# Fitting a nanobody to a TF-B3 domain

A phenylalanine, flanked by an isoleucine and a lysine, sits in a short loop between two strands near the C-terminus of the target, a TF-B3 domain-containing protein from Salicaceae.

Target sequence: MEVLMEKKLSQTDIEYRLAFPTSSLRAFPMPEGETAVYFEATDTLENEWNFRLSIRGENDRYTKPVITGDWLQFVRDKGLKVGDKIFLTREEGVNGVRYSIRAERKIFKVWANVQ

Starting nanobody (VHH): EVQLVESGGGLVKPGGSLRLSCAASGFTFSDYSMAWFRQAPGKEREFVSAILSGELLFYVDSVKGRFTISRDNAKNSLYLQMNSLRAEDTAVYYCAASSSSKNSGQDVDYWGQGTLVTVSS

The predicted pose of the binder on its target:
Amino acid sequence: MEVLMEKKLSQTDIEYRLAFPTSSLRAFPMPEGETAVYFEATDTLENEWNFRLSIRGENDRYTKPVITGDWLQFVRDKGLKVGDKIFLTREEGVNGVRYSIRAERKIFKVWANVQ
Amino acid sequence: EVQLVESGGGLVKPGGSLRLSCAASGFTFSDYSMAWFRQAPGKEREFVSAILSGELLFYVDSVKGRFTISRDNAKNSLYLQMNSLRAEDTAVYYCAASSSSKNSGQDVDYWGQGTLVTVSS
Repeated sequence: MEVLMEKKLSQTDIEYRLAFPTSSLRAFPMPEGETAVYFEATDTLENEWNFRLSIRGENDRYTKPVITGDWLQFVRDKGLKVGDKIFLTREEGVNGVRYSIRAERKIFKVWANVQ
Repeated sequence: EVQLVESGGGLVKPGGSLRLSCAASGFTFSDYSMAWFRQAPGKEREFVSAILSGELLFYVDSVKGRFTISRDNAKNSLYLQMNSLRAEDTAVYYCAASSSSKNSGQDVDYWGQGTLVTVSS
């Protein structure tokens, strides 16, 4: 199991799109020549979410990857807030690569999974 | 006067089930986040599960898929359905209440007295 992203959500992440840190790109390689890749991720309730990882290259010297697609629907479904943690993970199995997404919130002084 | 009174603990064999209840009084139950904690002999008290006033649910990994937290605001009651019980679930289980709405960690405002759950062959 490989952690592709672990981050606390910002207001922009909650309202518009999930910023994918440039330092995390190495853990989620994009094919050369492509500006976006689509992938399915499974949440802790076994629901599937269609995400789009894309690079915005318009007039920007540094490409900043973002996740869109079902992202805002995921935010609404899980009731996510600024400061919640998001985890995107990858697992290689005999039947191919699987992506998983989950969130945690600090509640009662512990980080616990948001369901 | 605030009271949290747990019930439903007991002795159960591995693989069995129990349902814990916590009756609350002395505060506006629907405005509070509620949680279950547990303390095994010789261990620190640990978080098990929480349900916020908006009914968002939280669980630790060790109980995910086996325990279900719920609340009934009309009855001022909190519940924990425990299935597929294991020896390591043996502990005193405590009901807890907090009025905090912030993400930065919250103190427990009120604790119950606890109910003992023993899982043994």

All structures and binding effects were evaluated by computer, and none was measured. Each variant was made from the best design so far, the template, and compared with it. Mutations always refer to the binder, whose numbering is sequential and follows no antibody scheme.

## F58W

The first variant enlarged F58 in CDR2 to tryptophan. The starting nanobody could not be placed reliably on the target, so the phenylalanine had no assignable partners. With F58W, predicted binding suffered. The variant's placement was also uncertain, leaving no contacts to explain the loss, and the starting design remained the template.

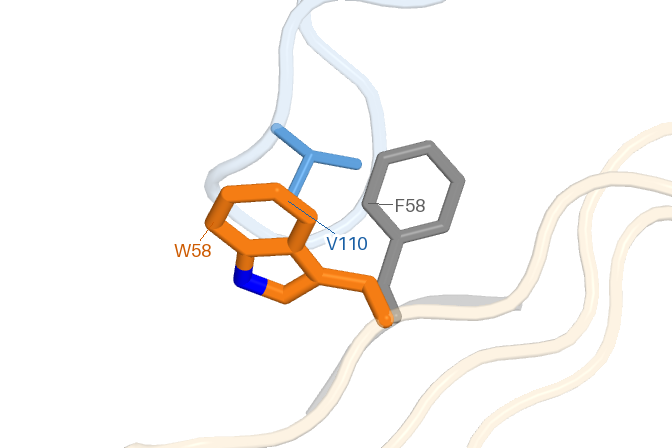
F58W near target V110, with the old binder laid onto the new pose, the old side chain in gray, the new one in orange and the target's residues in blue. In every panel, a dashed line is a polar contact in that particular model; the description keeps to bonds found in a majority of the models.

## Q106L

In CDR3, Q106, whose partners were unknown, became leucine. The change was predicted to hurt binding. Trading an amide for a hydrophobic side chain produced no dependable binding mode.

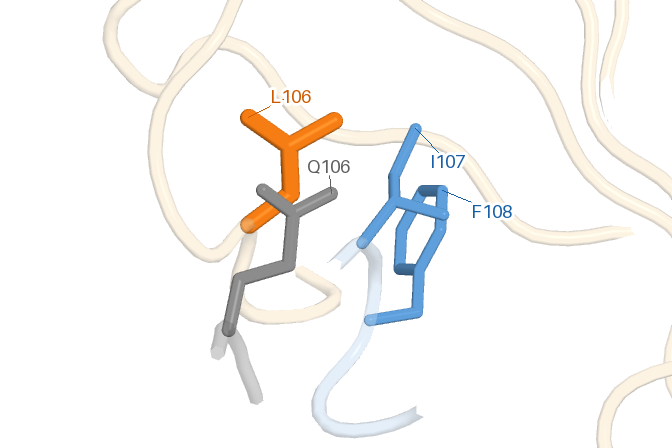
Q106L with target I107 and F108.

## S98D

S98D put a negative charge early in CDR3, where the serine had no established contacts. In the model, this variant engaged the target less strongly than the template did. Its position stayed unresolved, though a carboxylate would be costly if it were buried without a partner.

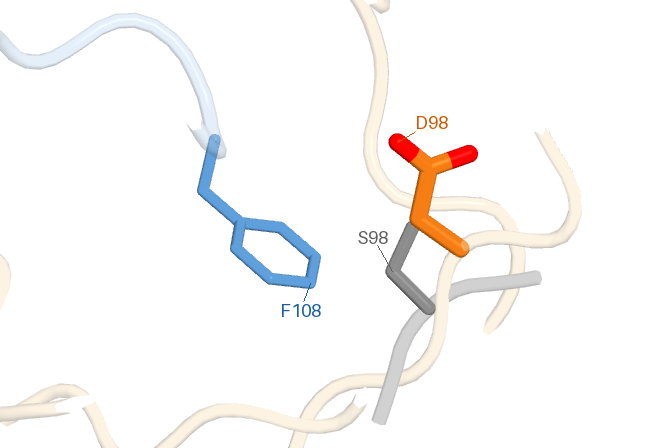
S98D beside target F108.

## A50V

A50 in CDR2, likewise without known partners, became the branched valine. My reading of the prediction was that A50V weakened binding. There may have been little room for the added bulk, but no reliable structure showed it.

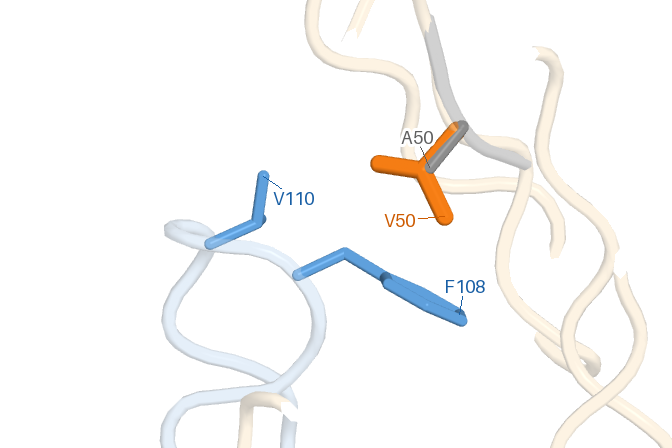
A50V near target F108 and V110, with the old binder overlaid on the new pose.

## N103R

A long, positively charged arginine replaced N103, a CDR3 residue of undefined role. The computed call on N103R was that it bound worse. No trustworthy interface emerged to suggest why.

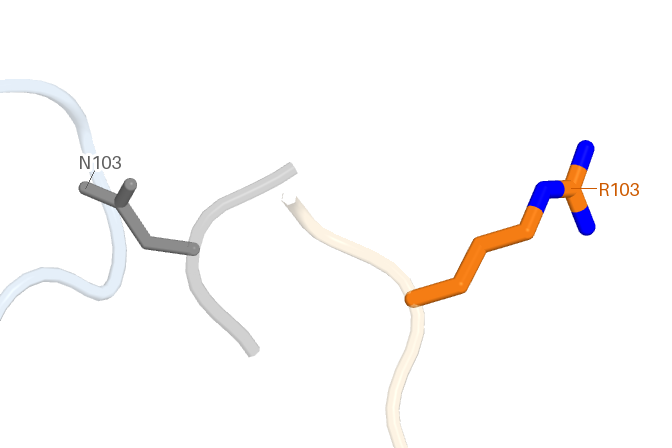
N103R, with the old binder overlaid on the new pose and no target residue close enough to draw.

## S101Y

S101Y set an aromatic ring into the serine-rich stretch of CDR3, which had no settled place against the target. The modelled verdict on this variant was detrimental. Tyrosine often anchors antibody interfaces, but here the docking remained ambiguous.

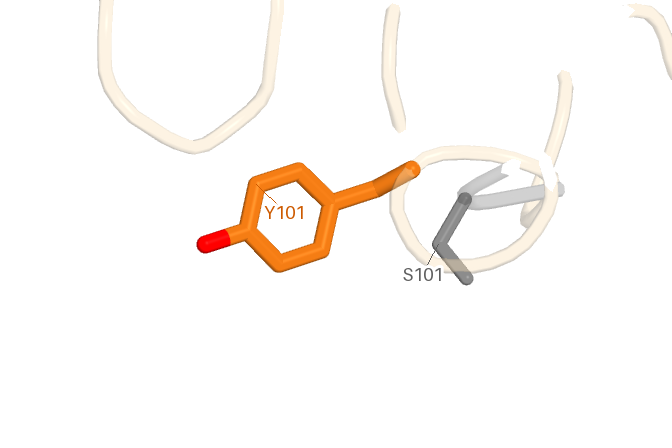
S101Y, with no target residue within drawing range.

## A50V, Y59F and S101G

This variant combined A50V with Y59F, which removed a hydroxyl in CDR2, and S101G, which made CDR3 more flexible. None of the old residues had assignable contacts. Under the three mutations, predicted binding declined. The pose was still unreliable, and I could not apportion the loss, although A50V had already been unfavorable alone.

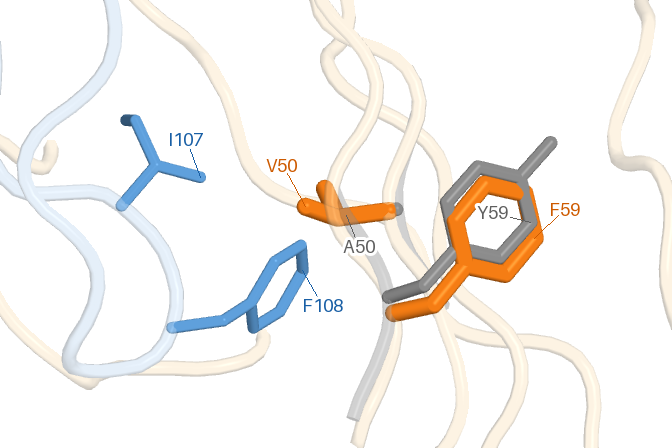
A50V and Y59F near target I107 and F108, with the old binder overlaid on the new pose.

## F58E

F58, its partners still undetermined, was exchanged for glutamate. The change was computed to harm binding. No credible pose resulted, so the loss of hydrophobic surface was only a possible cause.

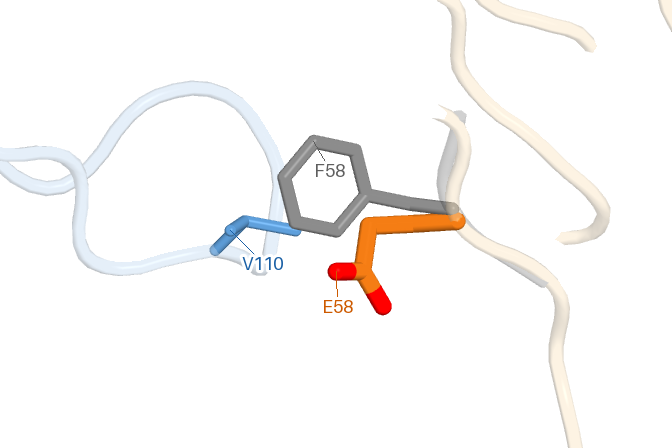
F58E near target V110, with the old binder superposed on the new pose.

## L56I

L56I moved the branch point of a CDR2 side chain that had no defined contacts. The variant was predicted to engage the target about as strongly as the template did. That seemed reasonable for so conservative a swap. The orientation stayed uncertain, and the mutation was not kept.

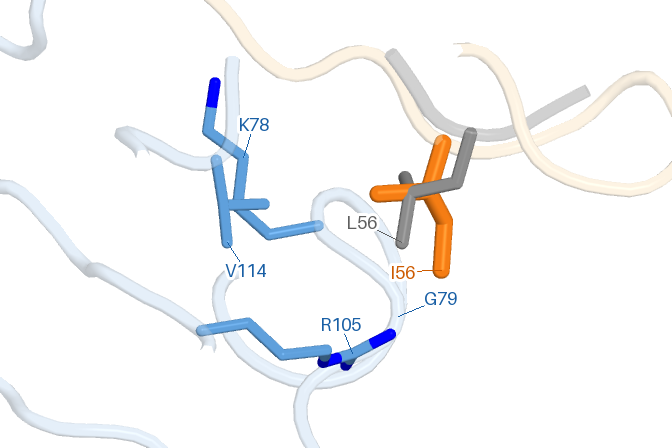
L56I with target K78, G79, R105 and V114.

## A50Y

Here A50, still unplaced against the target, became the much larger tyrosine. From the calculation, I expected A50Y to weaken binding. There were no firm contacts to inspect, but the valine and tyrosine results together suggested that this position preferred a small residue.

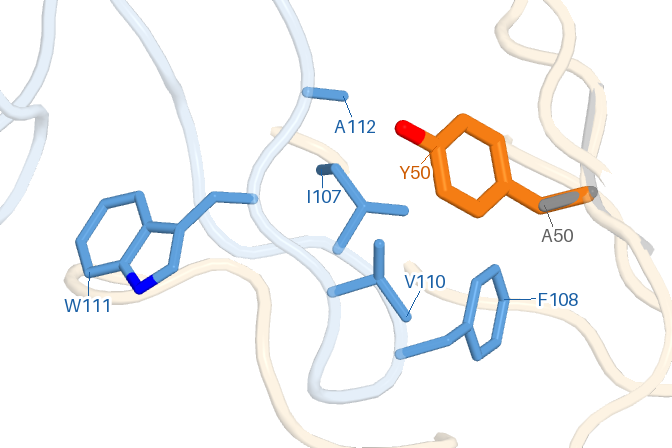
A50Y among target I107, F108, V110, W111 and A112, with the old binder superposed on the new pose.

## F58Q

F58Q replaced the ring, whose contacts remained unknown, with a neutral polar amide. The predicted call was again worse. The complex stayed poorly defined, but because glutamine also lost ground, charge alone seemed unlikely to explain the glutamate result.

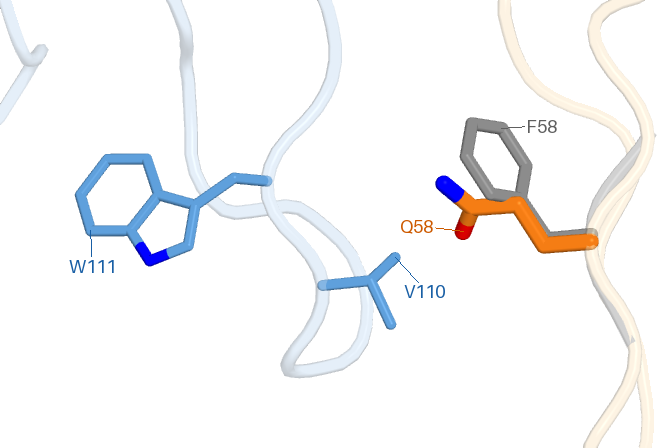
F58Q near target V110 and W111, with the old binder laid onto the new pose.

## F58M

Methionine, hydrophobic but flexible, then replaced the same unplaced phenylalanine. The computed verdict on F58M was unfavorable, and its docking was uncertain too. With larger, charged, polar and flexible replacements all losing, I inferred that the size and flat shape of the phenyl ring mattered.

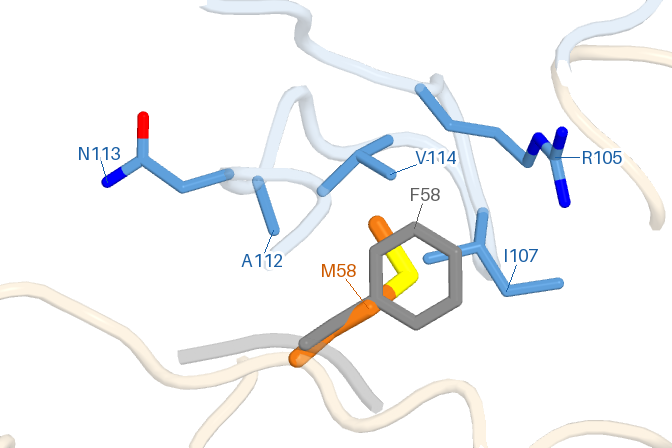
F58M among target R105, I107, A112, N113 and V114.

## G105D

G105D gave an acidic side chain to a CDR3 glycine with no established contacts. With this mutation, predicted binding improved, and the variant became the template.

The nanobody now took up a well-defined pose. Binder D105 formed a salt bridge with target K106 and lay against target K109, the lysines on either side of the target's F108. Charge complementarity probably helped to locate CDR3, and giving up a glycine may also have stiffened the loop.

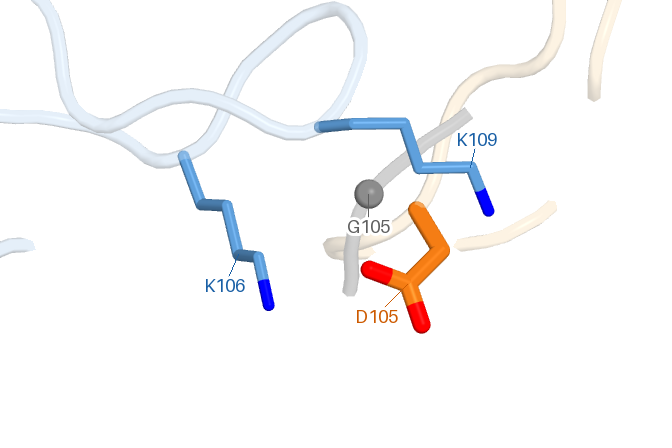
G105D with target K106 and K109.

## S33N, L56I and Q106S

Three mutations were added on top of G105D: S33N in CDR1, L56I in CDR2 and Q106S in CDR3. The old residues had only grazed the target: S33 at its F108, L56 at its K78, G79 and R105, and Q106 at its F108 and K109. The combined change was predicted to help binding greatly, and all three were carried forward.

Binder N33 packed against target F108, and binder I56 settled on target G79, while S106 still only brushed the target's F108 and K109. Elsewhere, binder S104 gained a main-chain hydrogen bond with the backbone of target F108, and binder D107 lost its salt bridge with target K109. A closer fit around the target's loop may have outweighed that loss. No single mutation could take the credit, and L56I alone had been about neutral in the starting design.

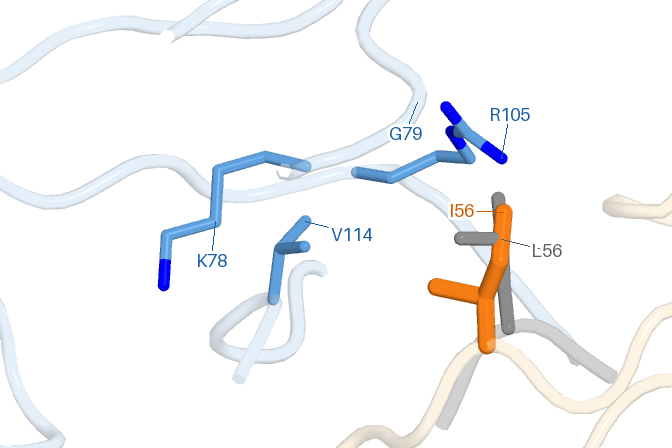
L56I with target K78, G79, R105 and V114.

## I56K, L57T and N103D

This variant made CDR2 more polar through I56K and L57T, and added an acid to CDR3 through N103D. Binder I56 had rested on target G79, and binder L57 had both packed against target Q115 and hydrogen-bonded with it backbone to backbone. N103 had made no persistent contact. In the model, the variant engaged the target less strongly than the template did, and it was dropped.

Binder K56 hydrogen-bonded to the backbone of target K78, and binder D105 gained a salt bridge with target K109, but neither T57 nor D103 held on to the target. Binder Y59 lost its backbone pairing with target N113 and its packing on Q115, and framework F47 came away from target A112. I suspected that CDR2 had peeled off the target's C-terminal strand, at a cost the new polar contacts did not repay, though the three mutations were not tested separately.

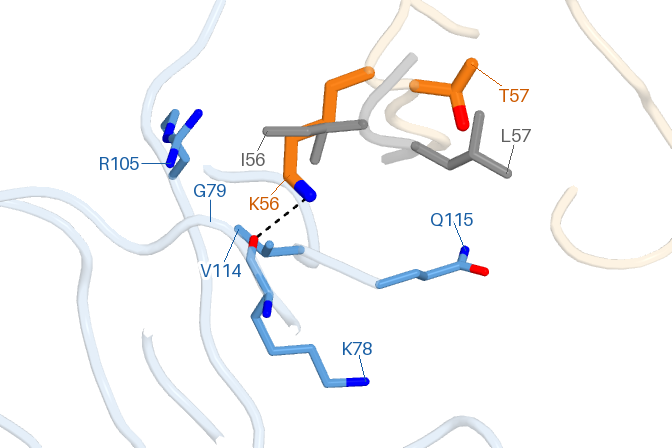
I56K and L57T with target K78, G79, R105, V114 and Q115.

## S104Q

S104Q lengthened a CDR3 residue whose main chain had hydrogen-bonded to that of target F108. My reading of the prediction was that S104Q strengthened binding, and it was kept. Binder Q104 retained the backbone bond and added a hydrogen bond to target R105. Glutamine probably reached a partner that serine was too short to meet.

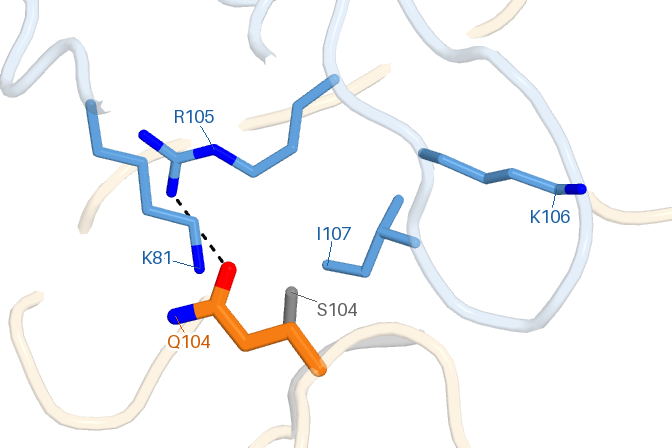
S104Q with target K81, R105, K106 and I107.

## The design with S33N, L56I, S104Q, G105D and Q106S

The best design carried these five mutations. It was predicted to bind far better than the starting nanobody, through a confidently modelled interface.

Final sequence: EVQLVESGGGLVKPGGSLRLSCAASGFTFSDYNMAWFRQAPGKEREFVSAILSGEILFYVDSVKGRFTISRDNAKNSLYLQMNSLRAEDTAVYYCAASSSSKNQDSDVDYWGQGTLVTVSS

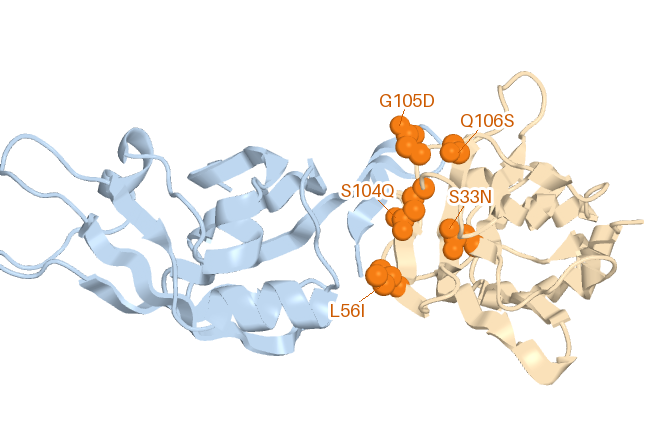
The whole final complex, with the target in pale blue, the binder in pale orange and the side chains that differ from the start as orange spheres.

## What this target wants from a binder

The predictions favored a pocket around target F108, lined in the final model by binder A35, F37, F47, A50, S98 and V108. Small side chains were preferred at binder positions 50 and 98. In hindsight, valine or tyrosine at 50 probably crowded the pocket, and aspartate at 98 probably put a charge against the ring.

They also favored CDR2 lying along the target's C-terminal strand, with binder L57 and Y59 pairing backbones with target Q115 and N113, helped by a hydrogen bond from framework D61 to N113. Binder F58 packed against target R105, I107, A112 and V114, and phenylalanine outperformed every replacement tried in the starting design. Hydrophobic residues at binder positions 56 and 57 looked safer than polar ones, although that evidence came from a combined variant.

Against the target's basic R105, K106 and K109, the predictions favored a long hydrogen-bonding side chain at binder position 104 and an acid at 105. In the final model, that aspartate lay against both lysines and hydrogen-bonded to the K109 backbone, so its value may not have rested on a salt bridge alone. The calculations argued against tyrosine at binder position 101, arginine at 103 and leucine at 106, at least in the starting design, and against gaining charged contacts at the expense of the backbone pairing.